Scientist: The target is an archaeal Impact N-terminal domain-containing protein, possibly just one domain of it: MGVREAAAVRLDEKKSKFYAHLYEIDSVEDVSVIRDIHEKLYKKAAHHCYAVVCGTYADSRADGEVGSPGRVLAEILERNNLSNHVLIVSRLFGGIKLGPAGVARAFREAGNGAVTEYLERRKAL

The starting minibinder has 66 residues: SVSFGIASAGRIFDEMIERAPGVDPELVRRFKAAFRRIAAENAETGFMSVREVRYLLRELQRIVSQ

Here is the predicted structure of the unmutated complex.
């Protein structure tokens, strides 16, 4: 009921850390709860980028991050046919710039890592 | 490199144990001790390596598949 963490991964890329979490949700209102969780959990991250699918509702947010990470995360949810989930990634900058393409690739790798972990675990059940 | 959240992995391990018929409680206790050791080794980050996840999954599957 409500917000349930389904998977979490951390990707290390050129000293930056990308914390990707996948949550199961019951309603669109759960998105704000998850954002609040990430703002507290990753206080030093300037951006908390996410995508959501809940029933027919779909949305994404780059939160000012380069590389169009909202679109990247939305594509991950769509390609894996995930509904009633939020995929959110918080990045801690590590001192080495990745550029927009590098950031997009890291968001994709981190987001796919969380979704793959979730799907693999469910197969084991 | 990618590492895996300990809390979410623990929830899956608990579910695998709950679904498995007739597991030996002593083997479950030994598994949980191994999991706690890995969690303690990674307490600062809360994330464990691919090798640690694979090790724990192999041990748990051996126990629940007996």
């Amino acid at each position: 009921m409500g917000v349930r963490e389904a998977a979490a991964v951390r990707l290390d890329e050129k000293k930056s850390k990308f914390y990707a979490h996948l949550y199961e949700i019951d309603s669109v209102e759960d998105v704000s709860v998850i954002r609040d969780i990430h703002e507290k959990l990753y206080k030093k991250a300037a951006h908390h980028c996410y995508a959501v699918v809940c029933g027919t509702y779909a949305d994404s947010r780059a939160d000012g991050e380069v590389g169009s990470p909202g679109r990247v995360l939305a594509e991950i949810l769509e390609r894996n046919n995930l509904s009633n989930h939020v995929l959110i990634v918080s990045r801690l900058f590590g001192g080495i710039k990745l550029g927009p393409a590098g950031v997009a690739r890291a968001f994709r790798e981190a987001g796919n890592g969380a979704v793959t972990e979730y799907l693999e675990r469910r197969k084991a059940l | 490199s990618v590492s895996f959240g300990i809390a979410s992995a623990g929830r899956i391990f608990d579910e695998m144990i709950e679904r498995a018929p007739g597991v030996d409680p002593e083997l479950v206790r030994r598994f949980k001790a191994a999991f706690r050791r890995i969690a303690a080794e990674n307490a600062e980050t809360g994330f464990m390596s691919v090798r640690e996840v694979r090790y724990l999954l192999r041990e748990l599957q051996r126990i629940v598949s007996q």

Where do they meet?

Colleague: All the structures and binding effects here are predictions, not measurements. The binder's first strand pairs with a target strand, its S1, S3 and G5 making backbone hydrogen bonds to the target's D12, R10 and A8. Binder V2 and F4 rest on target V9, and F47 reaches the same sheet from a loop. The binder's first helix runs from target E5 and A7 across to R121 and L125 at the target's C-terminal end.

Scientist: Summarise what V2I does to binding.

Colleague: Predicted binding is greatly enhanced. The binder's valine touches only target V9, while isoleucine, one carbon larger, also reaches L11. Covering more of this hydrophobic patch probably explains the gain. V2I is carried forward as the running best.

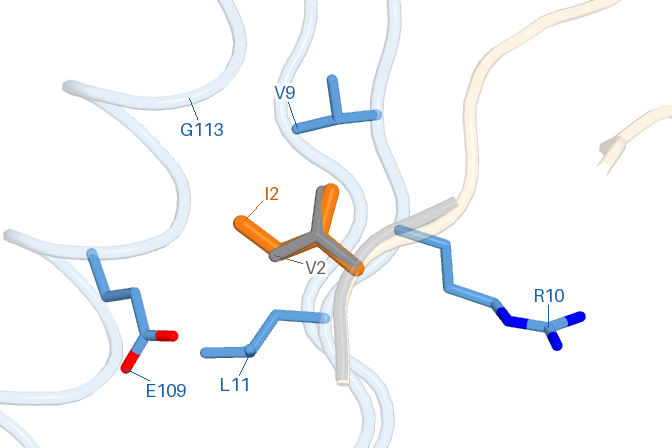
V2I beside target V9, L11 and E109, with the old side chain gray, the new one orange and target residues blue. These views use one predicted model apiece and draw its polar contacts as dashes; the text counts only contacts that most of the models share.

Scientist: How does binding shift, if at all, with F47Y?

Colleague: It shifts downward in the prediction. From its loop, binder F47 lies against target A8, V9, R10 and Y19. Tyrosine keeps all but A8, so its added hydroxyl may nudge the ring out of a close fit.

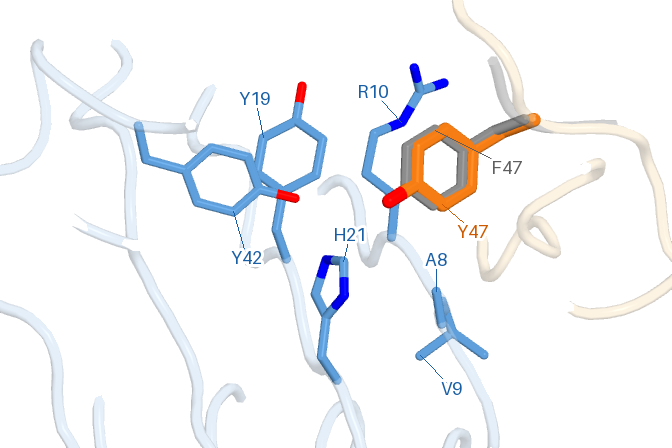
F47Y with target A8, V9, R10 and Y19.

Scientist: Does binding rise after F4S?

Colleague: No, it is predicted to fall. On the binder's strand, F4 covers target V9 and E117. Serine hydrogen-bonds to E117 but leaves V9, while binder I2 picks up target E109. Those additions apparently can't replace the ring's broad surface.

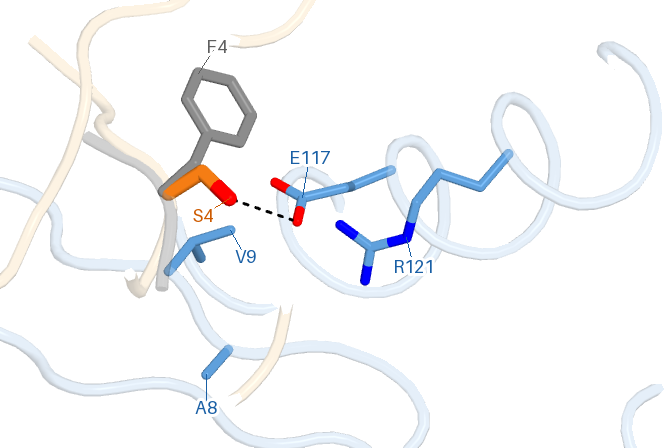
F4S with target V9, E117 and R121.

Scientist: Does the R19M variant bind more tightly than the running best?

Colleague: No, modelled binding is weaker. R19, in the binder's first helix, touches target L125 but sits near the similarly positive R122. Methionine removes that repulsion yet only grazes L125, and binder S8 loses its contacts with target E5 and A8. The losses seem to outweigh the relief.

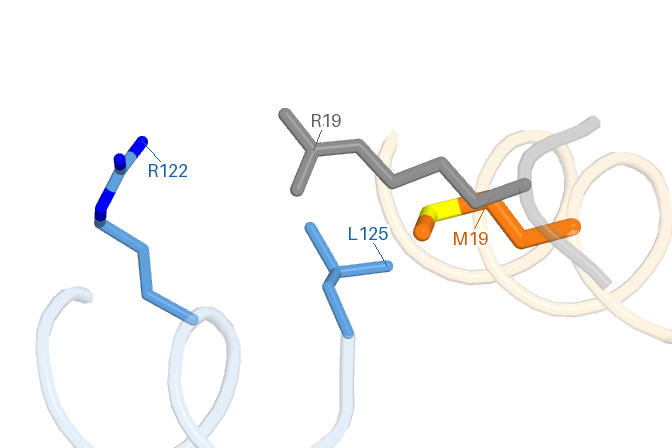
R19M with target R122 and L125.

Scientist: Does S8R bind more tightly or more loosely?

Colleague: Far more loosely, by prediction. Binder S8, in the first helix, nestles against target E5 and A7 and hydrogen-bonds to the backbone of A8. Arginine can't be placed reliably. It may be too long for the space, but there are no dependable contacts to confirm that.

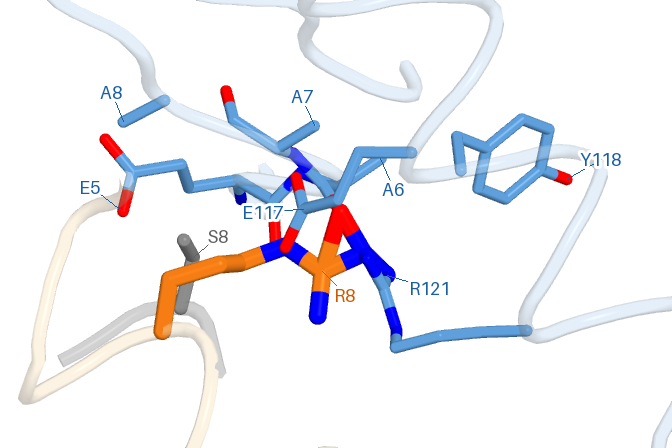
S8R with target E5, A7, A8 and R121.

Scientist: Does E15Y strengthen binding?

Colleague: No, computed binding gets much weaker. E15, on the same binder helix, forms a salt bridge with target R122 and touches L125. Tyrosine keeps L125 but has no charge for the bridge, a likely cause of the drop. Binder L57 also loses contact with target R121.

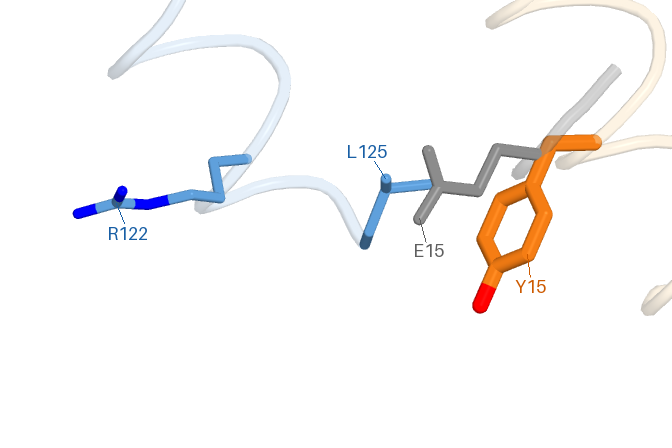
E15Y with target R122 and L125.

Scientist: What is the consequence of I2L?

Colleague: Predicted binding is essentially unaltered. Leucine reaches from the binder's strand to target V9 and L11, as isoleucine does, suggesting that hydrophobic reach matters more than where the side chain branches. The running best keeps I2.

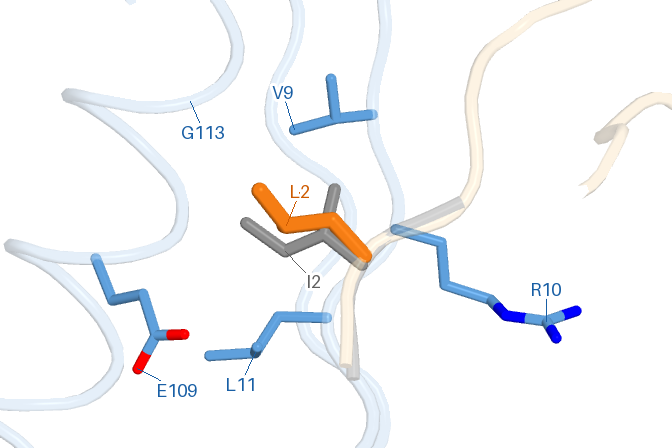
I2L with target V9, L11 and E109.

Scientist: Which way, if either, does F47M move binding?

Colleague: Sharply downward, in the model. Binder F47 spreads over target A8, V9, R10 and Y19, whereas methionine's position is uncertain. A flexible chain may be a poor substitute for a flat, rigid ring, though the contacts can't establish that.

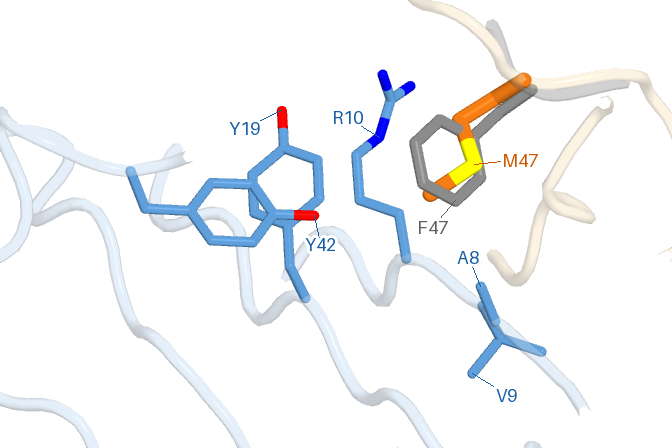
F47M with target A8, V9, R10 and Y19.

Scientist: Tell me whether binding rises after S8E.

Colleague: No, it is expected to fall steeply. Glutamate touches target E5, A7 and A8, but gives up serine's backbone hydrogen bond and brings a negative charge beside E5. Since positively charged arginine also fares badly at this binder position, size probably matters as well as repulsion.

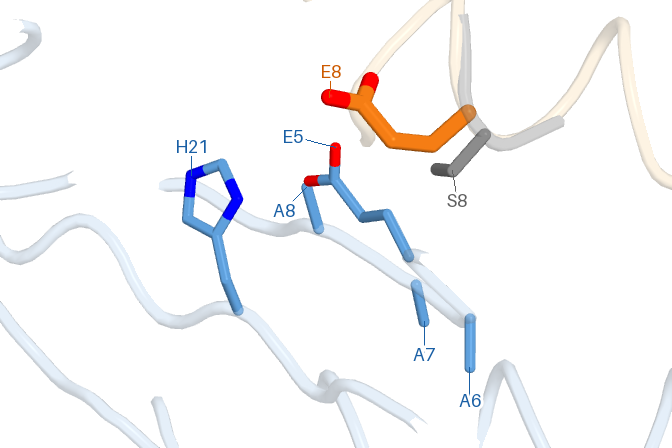
S8E with target E5, A7 and A8.

Scientist: Is the V53Y variant tighter than the running best?

Colleague: Yes, it is predicted to bind more tightly. V53, in the binder's third helix, makes no lasting contact with the target. Tyrosine lies against target E117 and hydrogen-bonds to it, so its length and hydroxyl appear to bridge a gap. The running best now carries V2I and V53Y.

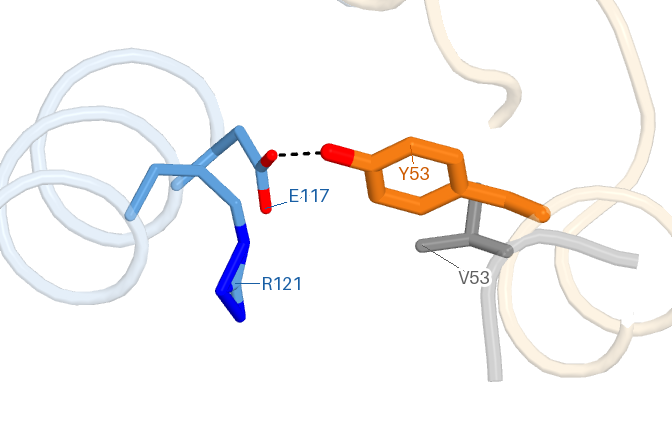
V53Y with target E117 and R121.

Scientist: Is binding tighter or looser with I2R?

Colleague: Much looser, as modelled. Arginine keeps the binder's contact with target V9 but loses L11. Valine also misses L11, and arginine probably pays a further price for putting a charge on a hydrophobic patch.

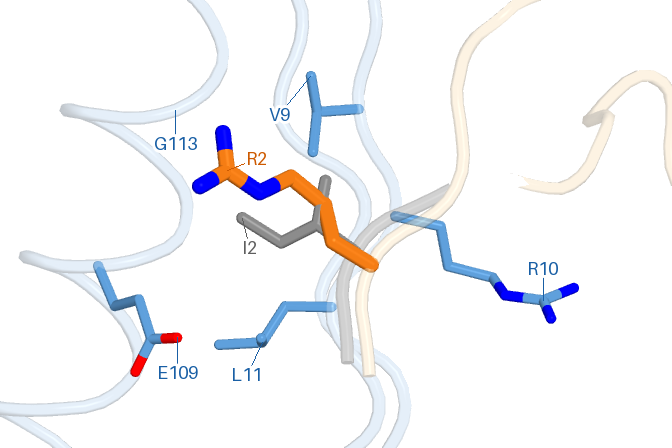
I2R with target V9, L11 and E109.

Scientist: Does the E15G swap strengthen binding?

Colleague: No, predicted binding gets weaker. Glycine gives up both the salt bridge to target R122 and the contact with L125, and binder M16 loses L125 too. Glycine can also loosen a helix, but the loss it shares with tyrosine is the bridge, which suggests the charge is useful.

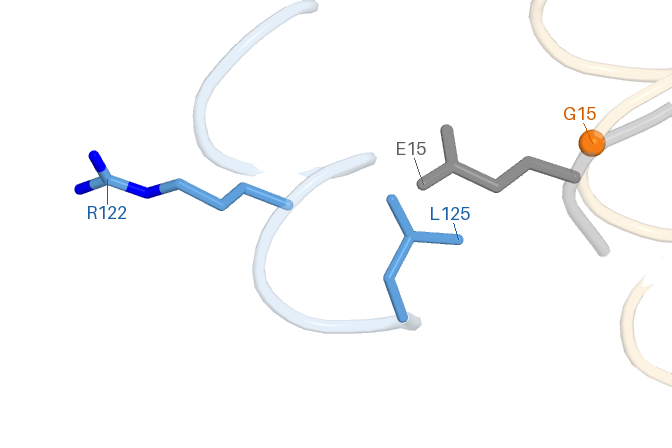
E15G with target R122 and L125.

Scientist: Sum up the effect of S1Q.

Colleague: Computed binding is about the same. Either residue, at the tip of the binder's strand, makes a backbone-to-backbone hydrogen bond with target D12. That bond needs no particular side chain, which likely explains the tolerance. S1 stays.

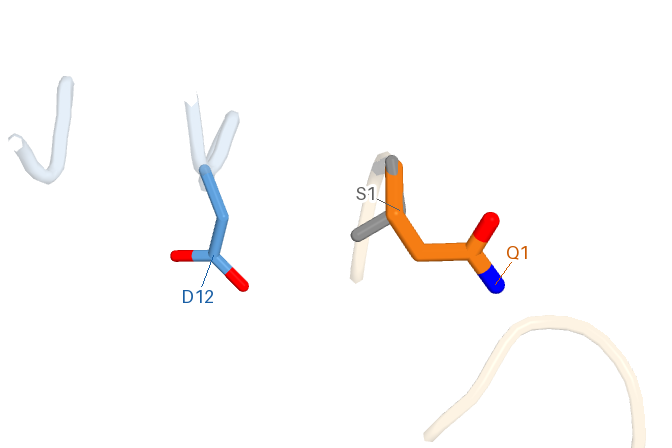
S1Q with target D12.

Scientist: Does binding shift with I12E?

Colleague: It is predicted to shift downward. I12, in the binder's first helix, leans on target R121. Glutamate keeps that contact and adds salt bridges to target R4, R121 and R122, while binder Y53 gains a hydrogen bond to R121. However, binder E15 and R19 both lose target L125, and R19 sits near the positive R122. Those changes, plus the cost of stripping water from a charge, may outweigh the bridges.

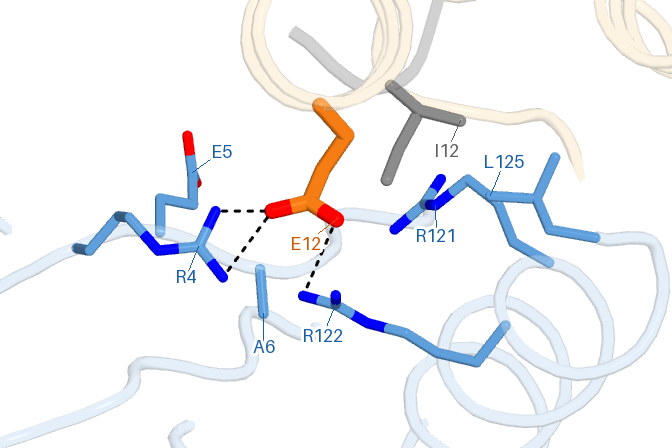
I12E with target R4, R121, R122 and L125.

Scientist: Does binding go up after I12V?

Colleague: No, it stays roughly flat in the prediction. Valine still rests on target R121, so isoleucine's extra carbon seems to add little here. The running best keeps I12.

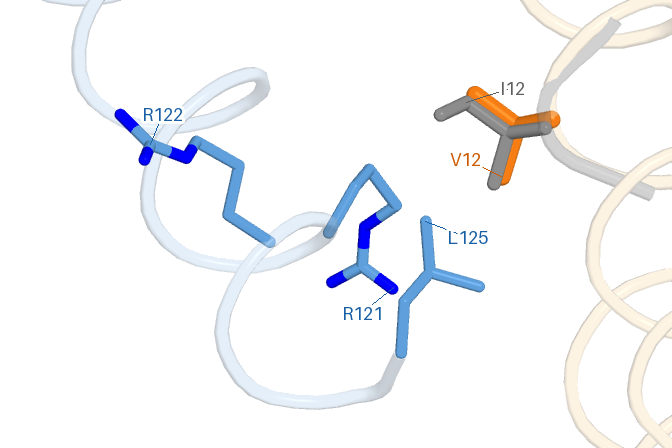
I12V with target R121, R122 and L125.

Scientist: Does the I12F variant bind more tightly than the running best?

Colleague: Yes, modelled binding is tighter. Where isoleucine meets only target R121, phenylalanine also covers A124 and L125. Binder M16 gains target A124, and binder S8 and Y53 gain hydrogen bonds to R121. In exchange, S8 loses its bond to target A8, and binder L57 leaves R121. The wider nonpolar contact plausibly drives the gain, and the swap is kept.

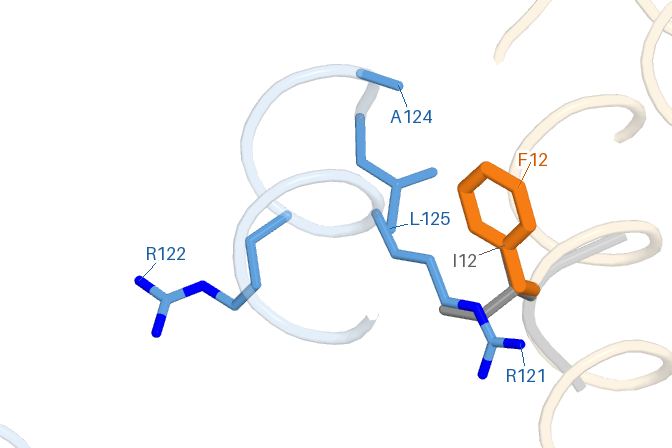
I12F with target R121, A124 and L125.

Scientist: Which design comes out best overall?

Colleague: The one combining V2I, I12F and V53Y. Its interface is modelled with confidence, and it is predicted to bind far better than the start: SISFGIASAGRFFDEMIERAPGVDPELVRRFKAAFRRIAAENAETGFMSVREYRYLLRELQRIVSQ

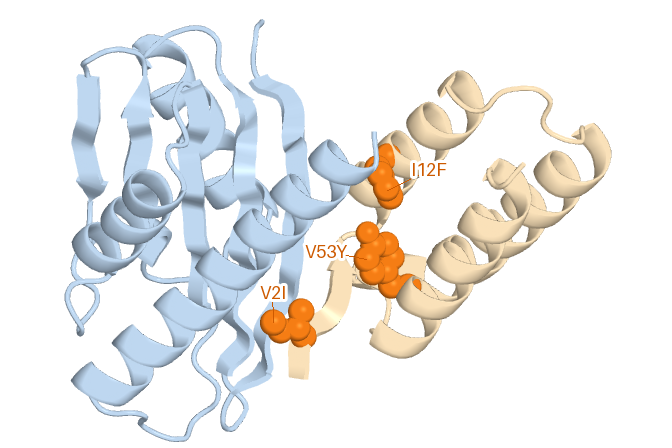
The whole final complex, with the target pale blue, the binder pale orange and the side chains changed by V2I, I12F and V53Y as orange spheres.

Scientist: So what does this target want from a binder?

Colleague: The predictions favor a strand paired through its backbone with target A8, R10 and D12, supported by hydrophobic side chains. That means isoleucine or leucine at binder position 2 to span target V9 and L11, and phenylalanine at 4 and 47. Position 1 accepts serine or glutamine.

Along the target's C-terminal end, they favor phenylalanine at binder position 12 to cover R121, A124 and L125, and tyrosine at 53 to hydrogen-bond with E117 and R121. Binder E15 and R19 are worth keeping against target L125, although E15's bridge to R122 isn't among the final contacts. Position 8 does best with the small serine.

They argue against long, charged side chains at 8, arginine at 2, serine at 4, tyrosine or glycine at 15, methionine at 19, and tyrosine or methionine at 47. They also disfavor glutamate at 12, where new salt bridges come with lost packing nearby.